# A nanobody against ribosomal protein S12p methylthiotransferase

The target is ribosomal protein S12p methylthiotransferase from Pseudomonadota, and the sequence used may represent just one domain. The site consists mostly of strands and loops, where many acidic side chains lie among aromatic and aliphatic ones.

Target sequence: MPEEVKEERWNRFMQLQQQISAERLQEKVGREILVLVDEVDEEGAIGRSMADAPEIDGAVYLNGETRVKPGDVVRVKVEHADEYDLWGTRV

Starting binder, a 123-residue nanobody (VHH): QVQLQESGGGLVQPGGSLRLSCAASGDIIEINSMGWYRQAPGHQRELVAVKEMFRSPDYTESVKGRFTISRDNARKMVYLQMNSLKPEDTAVYYCNAKITVLAGGRVERDDYWGQGTQVTVSS

In silico complex, binder last:
């Protein structure tokens, strides 16, 4: 198979996967999920979803949340989403 | 709608200090990185310092140990403390930020630049 055809097929596949992922993550906006905190610094925290939202493959960003520790599990209201990541506020 | 505003530039003697500030304003979801570039006449714009979320600050070699970048995420500010200034530090300093915004109902990530502030190190 020509290299250009392989690259075109891969690009179309990746675009479809991005669209499906974006639609699934947008469904989370406005909902609460459990987040396992991975890192915290002076800008905020970043974590990952738990068993209640296992389809989230990317990060969950908690901007301005500095009073948590790695390993904490916190409840987060989802405010924004892109194809891979979520942004939210601890509730 | 995002705007970056620098301040704190000026004229200083060799060995002196300055503190640059940059404020980000607008409808911001997240500031992924903030930093400083500089450009002297006849030179390309070069990275000076950057602070990305969850990473240690990074500096160009010529300023390590003399410059310190810091961020105040709550105020959407970045600072560059410049100590032991040398004539070769003379340049226009630009604030740069990679920012996540909500545009037309979509989350987007984009690059933003300030207008620049002049730093002159001279006797």
């Amino acid at each position: 198979m020509p290299e250009e055809v392989k690259e075109e097929r891969w690009n179309r596949f990746m675009q479809l996967q991005q669209q499906i992922s974006a639609e699934r993550l947008q469904e989370k906006v406005g909902r609460e999920i459990l987040v396992l905190v991975d890192e915290v610094d002076e800008e905020g925290a970043i974590g990952r979803s738990m068993a209640d939202a296992p389809e989230i493959d990317g990060a969950v960003y908690l901007n301005g949340e500095t009073r948590v520790k790695p390993g904490d599990v916190v409840r987060v209201k989802v405010e924004h989403a892109d194809e891979y990541d979520l942004w939210g506020t601890r509730v | 709608q995002v705007q970056l505003q620098e301040s704190g530039g000026g004229l200083v003697q060799p060995g002196g200090s300055l503190r640059l500030s940059c404020a980000a304003s607008g409808d911001i979801i997240e500031i992924n990185s903030m930093g400083w570039y500089r450009q002297a006449p006849g030179h390309q714009r070069e990275l000076v310092a950057v602070k990305e979320m969850f990473r240690s600050p990074d500096y160009t070699e010529s300023v390590k140990g003399r410059f310190t970048i810091s961020r105040d995420n709550a105020r959407k500010m970045v600072y560059l403390q410049m100590n032991s200034l040398k004539p070769e530090d003379t340049a226009v300093y630009y604030c740069n930020a990679k920012i996540t915004v909500l545009a037309g109902g979509r989350v987007e990530r984009d690059d933003y630049w300030g207008q620049g502030t002049q730093v002159t190190v001279s006797s």

Numbering runs sequentially along each chain rather than following an antibody scheme. All structures and effects on binding here are computed, not measured. Each mutant is built on the best design so far, initially the starting nanobody, and its substitutions are carried forward only if it improves on that design.

## 1. F54Q

The binder's Phe54, in CDR2, lies against the target's Glu39, Val40, Asp41, Gly44, Ala45 and Ile46, and its backbone hydrogen-bonds to Asp41. The binder with F54Q is predicted to bind less avidly than the starting design. No reliable pose emerges, but a flexible amide is probably a poor substitute for a flat, nonpolar ring here.

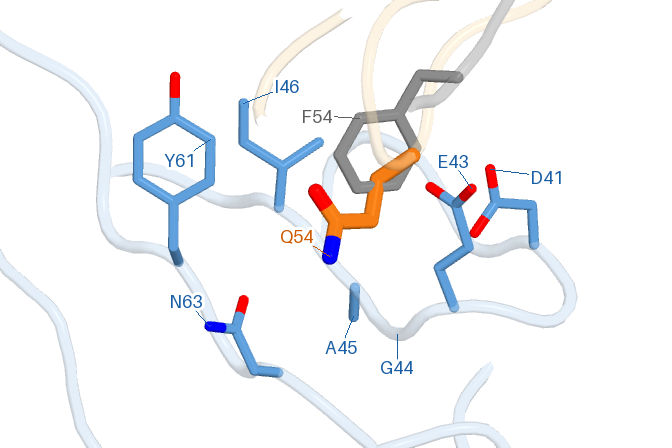
F54Q near the target's Asp41, Gly44, Ala45 and Ile46, with the old side chain gray, the new one orange and target residues blue. Only one of the repeated predictions is pictured each time, with dashes for its possible hydrogen bonds; the text counts only contacts that most of the models share.

## 2. E30Y + F54W + L102G

Alongside Phe54, this mutant changes the binder's Glu30 in CDR1, which touches the target's Tyr61 and hydrogen-bonds to Trp87, and Leu102 in CDR3, which grazes the target's His80. The resulting sequence is predicted to bind more loosely. Its placement is uncertain, and the loss cannot be assigned to any one substitution.

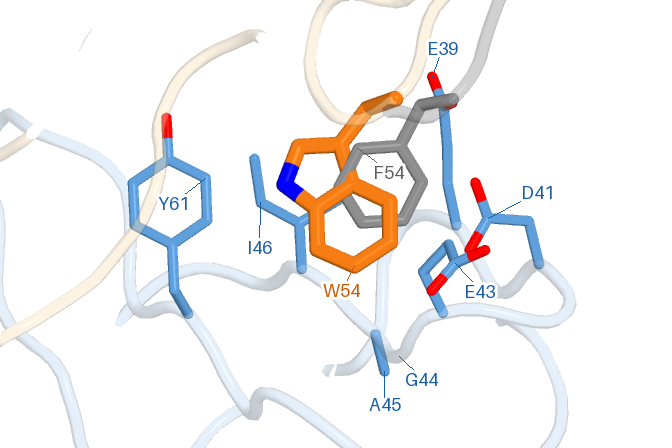
F54W beside the target's Glu39, Asp41, Ile46 and Tyr61.

## 3. V107W

The binder's Val107, in CDR3, contacts the target's Ala81, Asp82 and Trp87. With V107W applied, predicted binding is enhanced, and this becomes the best design so far.

The indole rests against the target's His80, Asp82 and Trp87, plausibly covering more surface than valine can. The pose also shifts, which may contribute. The binder's Met53 reaches the target's Tyr61, and Phe54 reaches Glu43 and Asn63, while the binder's Ile29 leaves Asn63, His80 and Trp87.

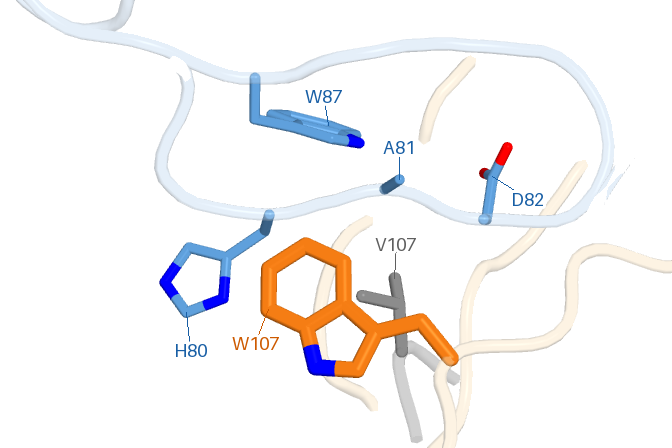
V107W with the target's His80, Ala81, Asp82 and Trp87.

## 4. F54I + R55S + S56G

In CDR2, the binder's Phe54 now spans the target's Asp41, Glu43 to Ile46, Tyr61 and Asn63. Its neighbor Arg55 forms salt bridges with the target's Asp38 and Glu39 and leans on Ile46, while the backbone of Ser56 hydrogen-bonds to Glu39. This mutant is expected to bind far less avidly than the best design so far. It has no dependable pose, and the lost ring, lost charge and added flexibility could each matter.

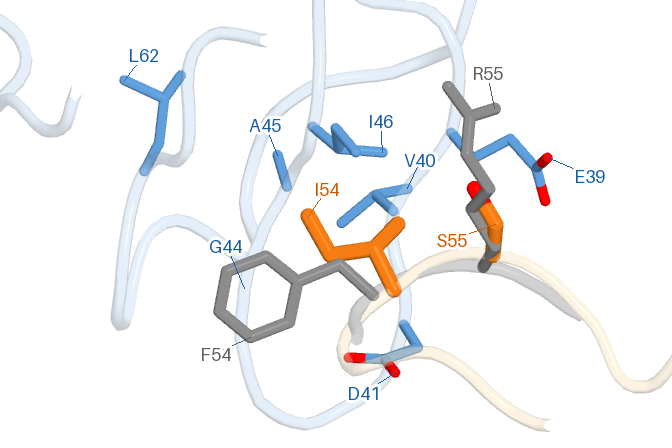
F54I and R55S laid onto the earlier design's pose, near the target's Glu39, Asp41 and Ile46.

## 5. N32F

The binder's Asn32, in CDR1, only brushes the target's Tyr61 and Trp87. The sequence containing N32F is predicted to bind about as tightly as before, so it is not kept. The new ring settles against both aromatics, and the binder's Arg109 gains a salt bridge to the target's Asp82. The contacts do not explain why this brings no benefit.

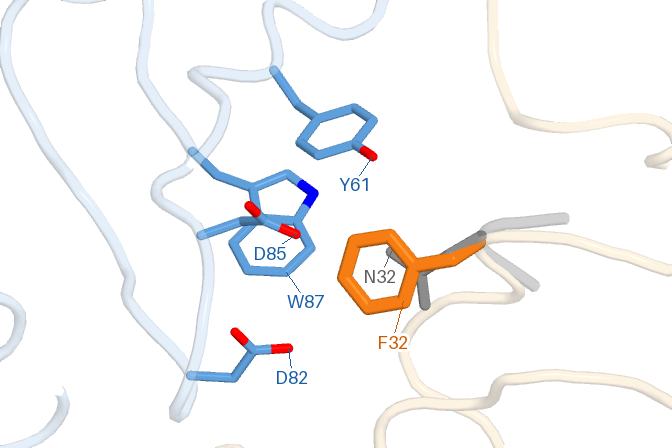
N32F beside the target's Tyr61 and Trp87.

## 6. F54V

This substitution puts a small, branched side chain where the binder's Phe54 covers the target from Asp41 across to Tyr61 and Asn63. With F54V applied, predicted binding is greatly reduced, and no convincing complex forms. Taken with the glutamine result, this suggests that the site needs the ring's breadth as well as its nonpolar character.

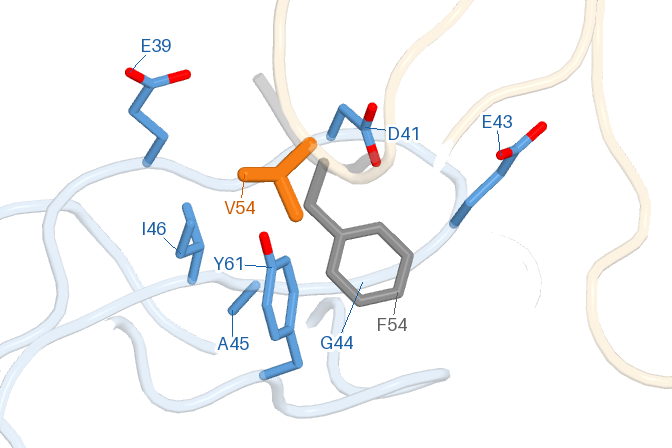
F54V near the target's Asp41, Gly44, Ile46 and Tyr61.

## 7. R55Y + S56G + W107Y

The binder's Arg55 and Ser56 engage the target around Asp38 and Glu39, while its Trp107 sits on His80, Asp82 and Trp87. The mutant is expected to bind far less avidly than the best design so far. No trustworthy pose results. Disturbing both loops may be too much, but their separate contributions are unknown.

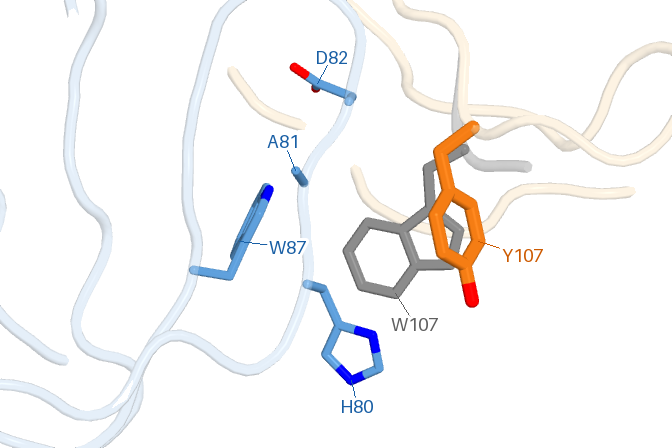
W107Y laid onto the earlier design's pose, with the target's His80, Asp82 and Trp87.

## 8. R55L

The binder's Arg55 pairs its charge with the target's Asp38 and Glu39 and lies along Glu39 and Ile46. The sequence containing R55L is predicted to bind much more tightly and becomes the best design so far.

Leucine gives up the salt bridges but keeps the packing. Elsewhere, the binder's Glu30 gains a hydrogen bond to the target's Trp87, Thr100 contacts that same ring, and Arg109 settles against Asp82. Nonpolar contact seems sufficient at position 55, and the gain may partly reflect better seating of the other loops.

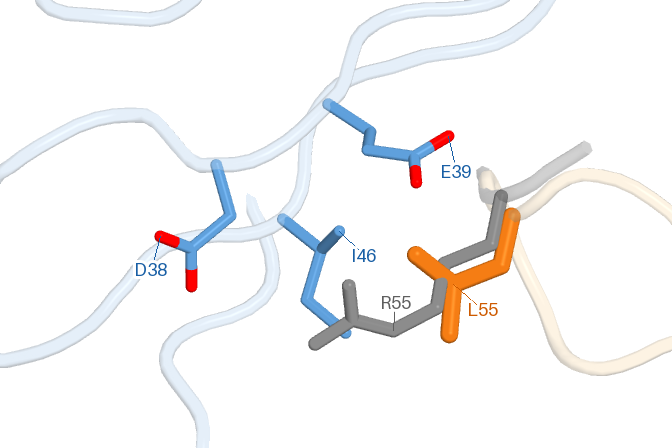
R55L with the target's Asp38, Glu39 and Ile46.

## 9. E108S

The binder's Glu108, in CDR3, touches the target's Glu83, bringing like charges together. With E108S applied, predicted binding is essentially maintained, and the substitution is not carried forward. Serine replaces the repulsion with a hydrogen bond to Glu83. That looks favorable, but water may already screen these charges.

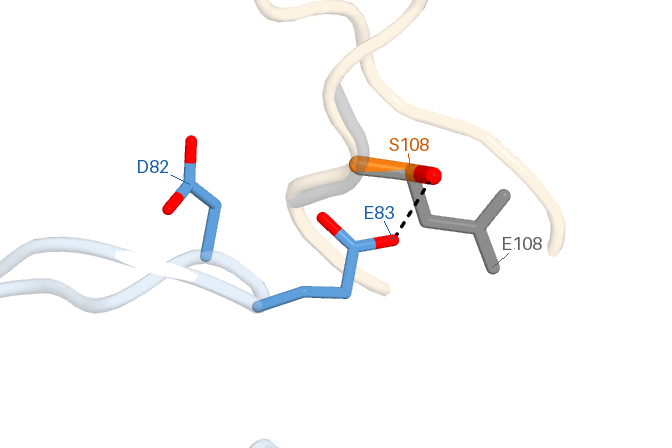
E108S near the target's Asp82 and Glu83.

## 10. R109M

The binder's Arg109, in CDR3, forms salt bridges with the target's Asp82 and Asp85, rests against Tyr84 and makes a backbone hydrogen bond to Glu83. The binder with R109M is expected to bind far less avidly than the best design so far. Its pose is unresolved. Methionine retains much of the length but none of the charge, which this acidic loop probably needs.

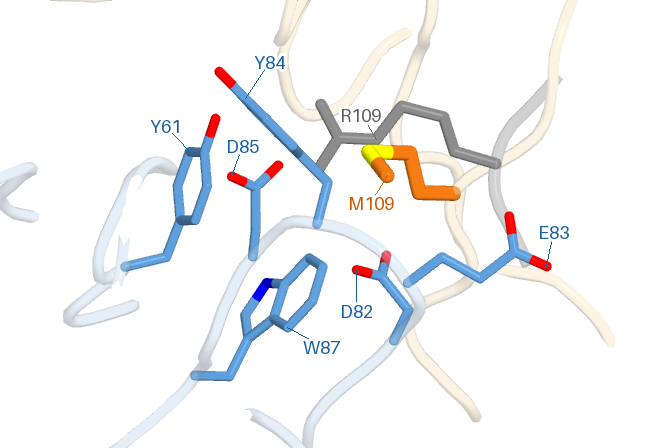
R109M beside the target's Asp82, Glu83, Tyr84 and Asp85.

## 11. N32W

The binder's Asn32 still makes only glancing contact with the target's Tyr61 and Trp87. The sequence containing N32W is predicted to bind much more loosely and cannot be placed reliably. Since phenylalanine is tolerated in an earlier background, the larger indole may exceed the available room.

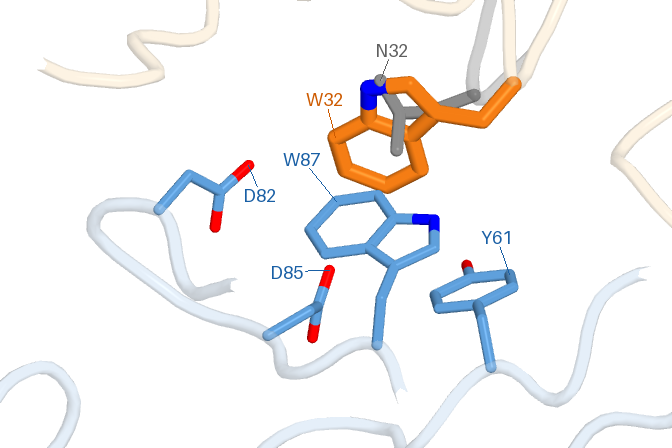
N32W near the target's Tyr61 and Trp87.

## 12. L55N

The binder's Leu55 nestles against the target's Glu39 and Ile46. With L55N applied, predicted binding is greatly reduced, leaving no credible pose. Asparagine is close to leucine in size but polar, and it likely offers neither leucine's nonpolar surface nor arginine's long stem and charge.

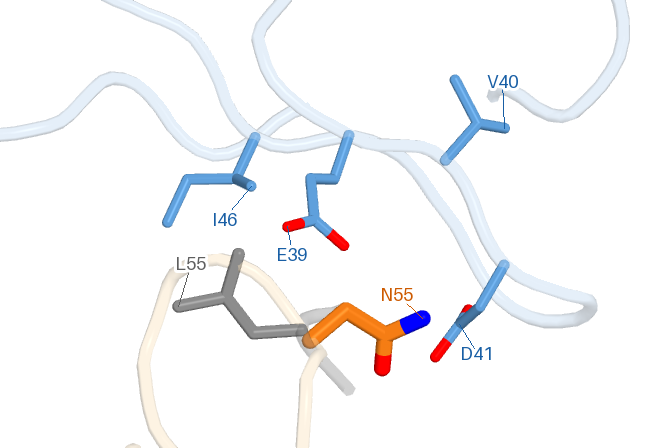
L55N laid onto the earlier design's pose, near the target's Glu39 and Ile46.

## 13. E30Q

The binder's Glu30 now hydrogen-bonds to the target's Asn63 and Trp87 and lies against the latter's ring. The binder with E30Q is expected to bind about as avidly as the best design so far and is set aside. Glutamine preserves these contacts, suggesting that reach and hydrogen bonding matter more than charge. Elsewhere, the binder's Lys51 loses its salt bridge to the target's Asp41, and Met53 leaves Tyr61.

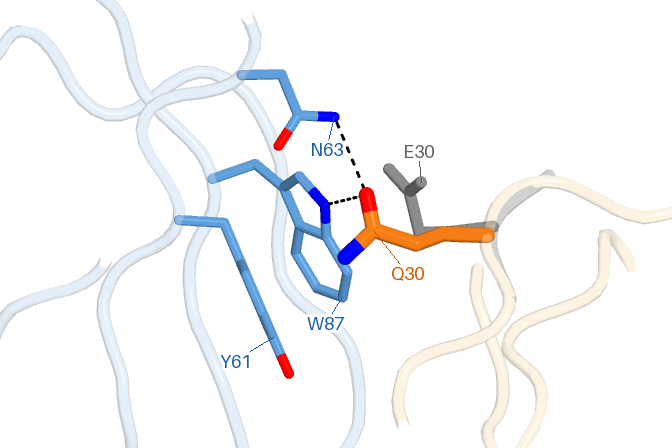
E30Q with the target's Tyr61, Asn63 and Trp87.

## 14. E30D + L55N + R109G

Each CDR changes here: the binder's Glu30 at the target's Asn63 and Trp87, Leu55 at Glu39 and Ile46, and Arg109 at Asp82 and Asp85. This sequence is predicted to bind much more loosely, with no well-defined pose. L55N is already damaging alone, as is replacing Arg109 with methionine, so we learn little about aspartate at position 30.

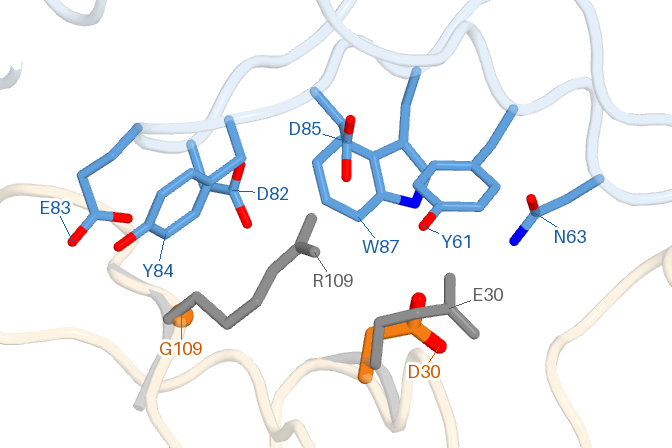
R109G and E30D laid onto the earlier design's pose, near the target's Asn63, Asp82, Asp85 and Trp87.

## 15. W107V

The binder's Trp107, which covers the target's His80, Asp82 and Trp87, returns to the starting valine. With W107V applied, predicted binding is greatly reduced and the pose becomes uncertain. This mirrors the forward substitution and supports the idea that the patch favors a broad side chain.

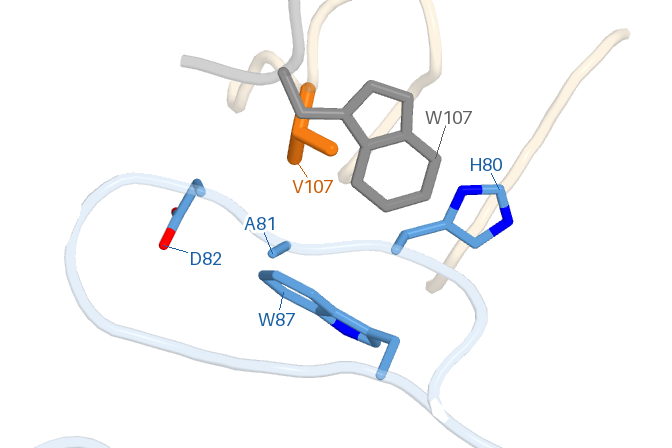
W107V beside the target's His80, Ala81, Asp82 and Trp87.

## 16. T100Y

The binder's Thr100, in CDR3, hydrogen-bonds to the target's Asp82 and touches Trp87. The binder with T100Y is expected to bind far less avidly than the best design so far. No reliable pose is available, but tyrosine carries its hydroxyl much farther out, and its ring may crowd the interface.

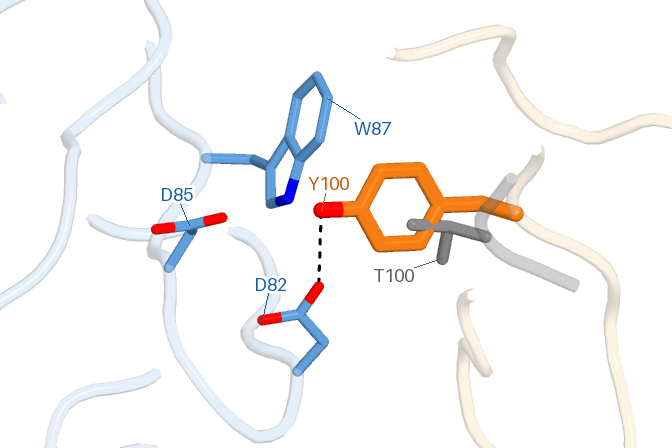
T100Y near the target's Asp82, Asp85 and Trp87.

## 17. E30M + S56H + R109G

The binder's Glu30 hydrogen-bonds to the target's Asn63 and Trp87, Ser56 now just skims Glu39, and Arg109 bridges Asp82 and Asp85. The sequence containing these substitutions is predicted to bind much more loosely and finds no convincing placement. Losing the arginine could account for that, although the other changes may contribute.

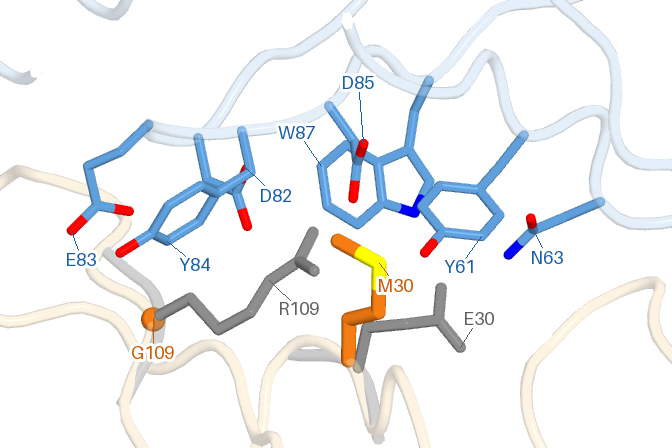
R109G and E30M laid onto the earlier design's pose, near the target's Asn63, Asp82, Asp85 and Trp87.

## 18. M53L + L55R + E108S

The binder's Met53 touches the target's Tyr61, Leu55 rests on Glu39 and Ile46, and Glu108 faces the like-charged Glu83. With these substitutions applied, predicted binding is enhanced, giving a new best design so far.

Leu53 keeps the Tyr61 contact, Arg55 restores the salt bridges to Asp38 and Glu39 while retaining the packing, and Ser108 hydrogen-bonds to Glu83. The binder's Ser56 also gains a hydrogen bond to the target's Glu39, while Lys51 loses its bridge to Asp41. Earlier, E108S alone is neutral and leucine outperforms arginine at position 55, so the effects may depend on context. M53L is never tested alone, and the credit belongs to the combination.

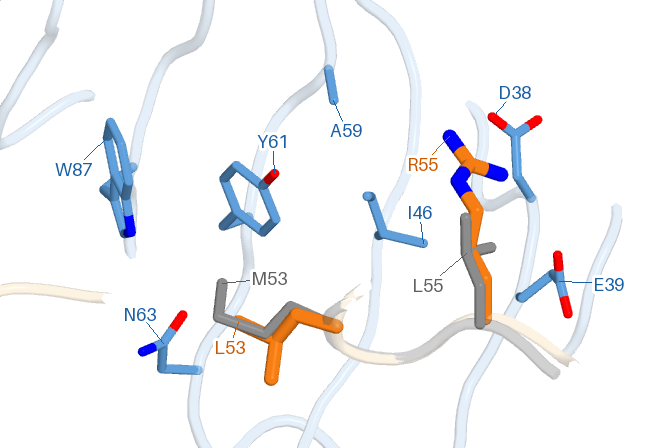
L55R and M53L with the target's Asp38, Glu39, Ile46 and Tyr61.

## 19. E30W + L53I + T100N

The binder's Glu30 hydrogen-bonds to the target's Asn63 and Trp87, Leu53 contacts Tyr61, and Thr100 engages Asp82 and Trp87. This mutant is expected to bind less avidly than the best design so far.

Ile53 and Asn100 keep their predecessors' contacts, while Trp30 lies against Tyr61, Asn63 and Trp87 without the hydrogen bonds. The binder's Arg106 reaches the target's Gln26, and Ser56 loses its new bond to Glu39. The missing hydrogen bonds may explain the decline, but no substitution is isolated.

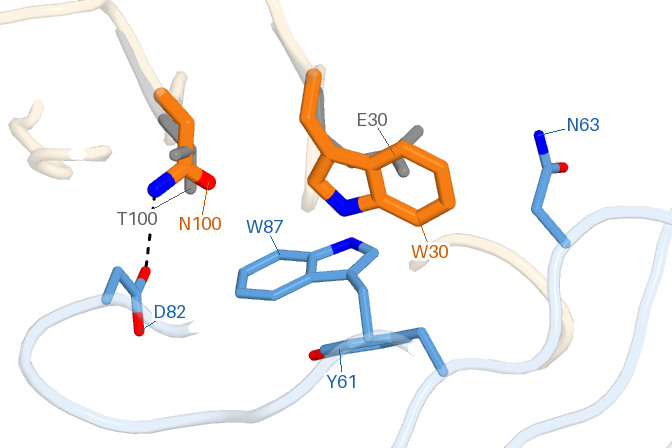
E30W and T100N beside the target's Tyr61, Asn63, Asp82 and Trp87.

## What this target wants from a binder

The best design overall is mutant 18, which differs from the start by M53L + V107W + E108S. Its interface is modelled with confidence, and its predicted binding is far stronger than that of the starting nanobody.

Final sequence: QVQLQESGGGLVQPGGSLRLSCAASGDIIEINSMGWYRQAPGHQRELVAVKELFRSPDYTESVKGRFTISRDNARKMVYLQMNSLKPEDTAVYYCNAKITVLAGGRWSRDDYWGQGTQVTVSS

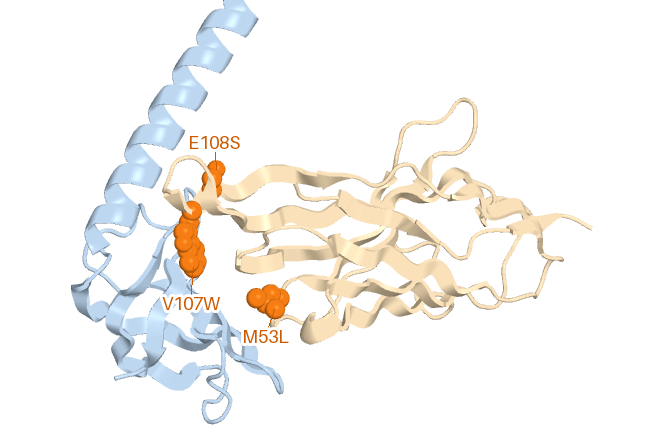
The whole final complex, with the target pale blue, the binder pale orange and side chains that differ from the start as orange spheres.

The predictions favor a binder anchored by Phe54 on the target surface around Gly44 and Ile46, Trp107 against the target's His80, Asp82 and Trp87, and a positively charged Arg109 facing Asp82 and Asp85.

Around these anchors, binder position 55 suits leucine or arginine, depending on context, and position 30 accepts glutamate or glutamine for hydrogen bonding to the target's Asn63 and Trp87. Small polar residues fit at binder positions 100 and 108, beside the target's Asp82 and Glu83, and a nonpolar residue at 53 covers its Tyr61.

The predictions argue against shrinking the binder's aromatic anchors, removing the charge at 109, or placing asparagine at 55. They also disfavor tryptophan at 32 and tyrosine at 100, so extra aromatic bulk appears useful only where the target has room for it.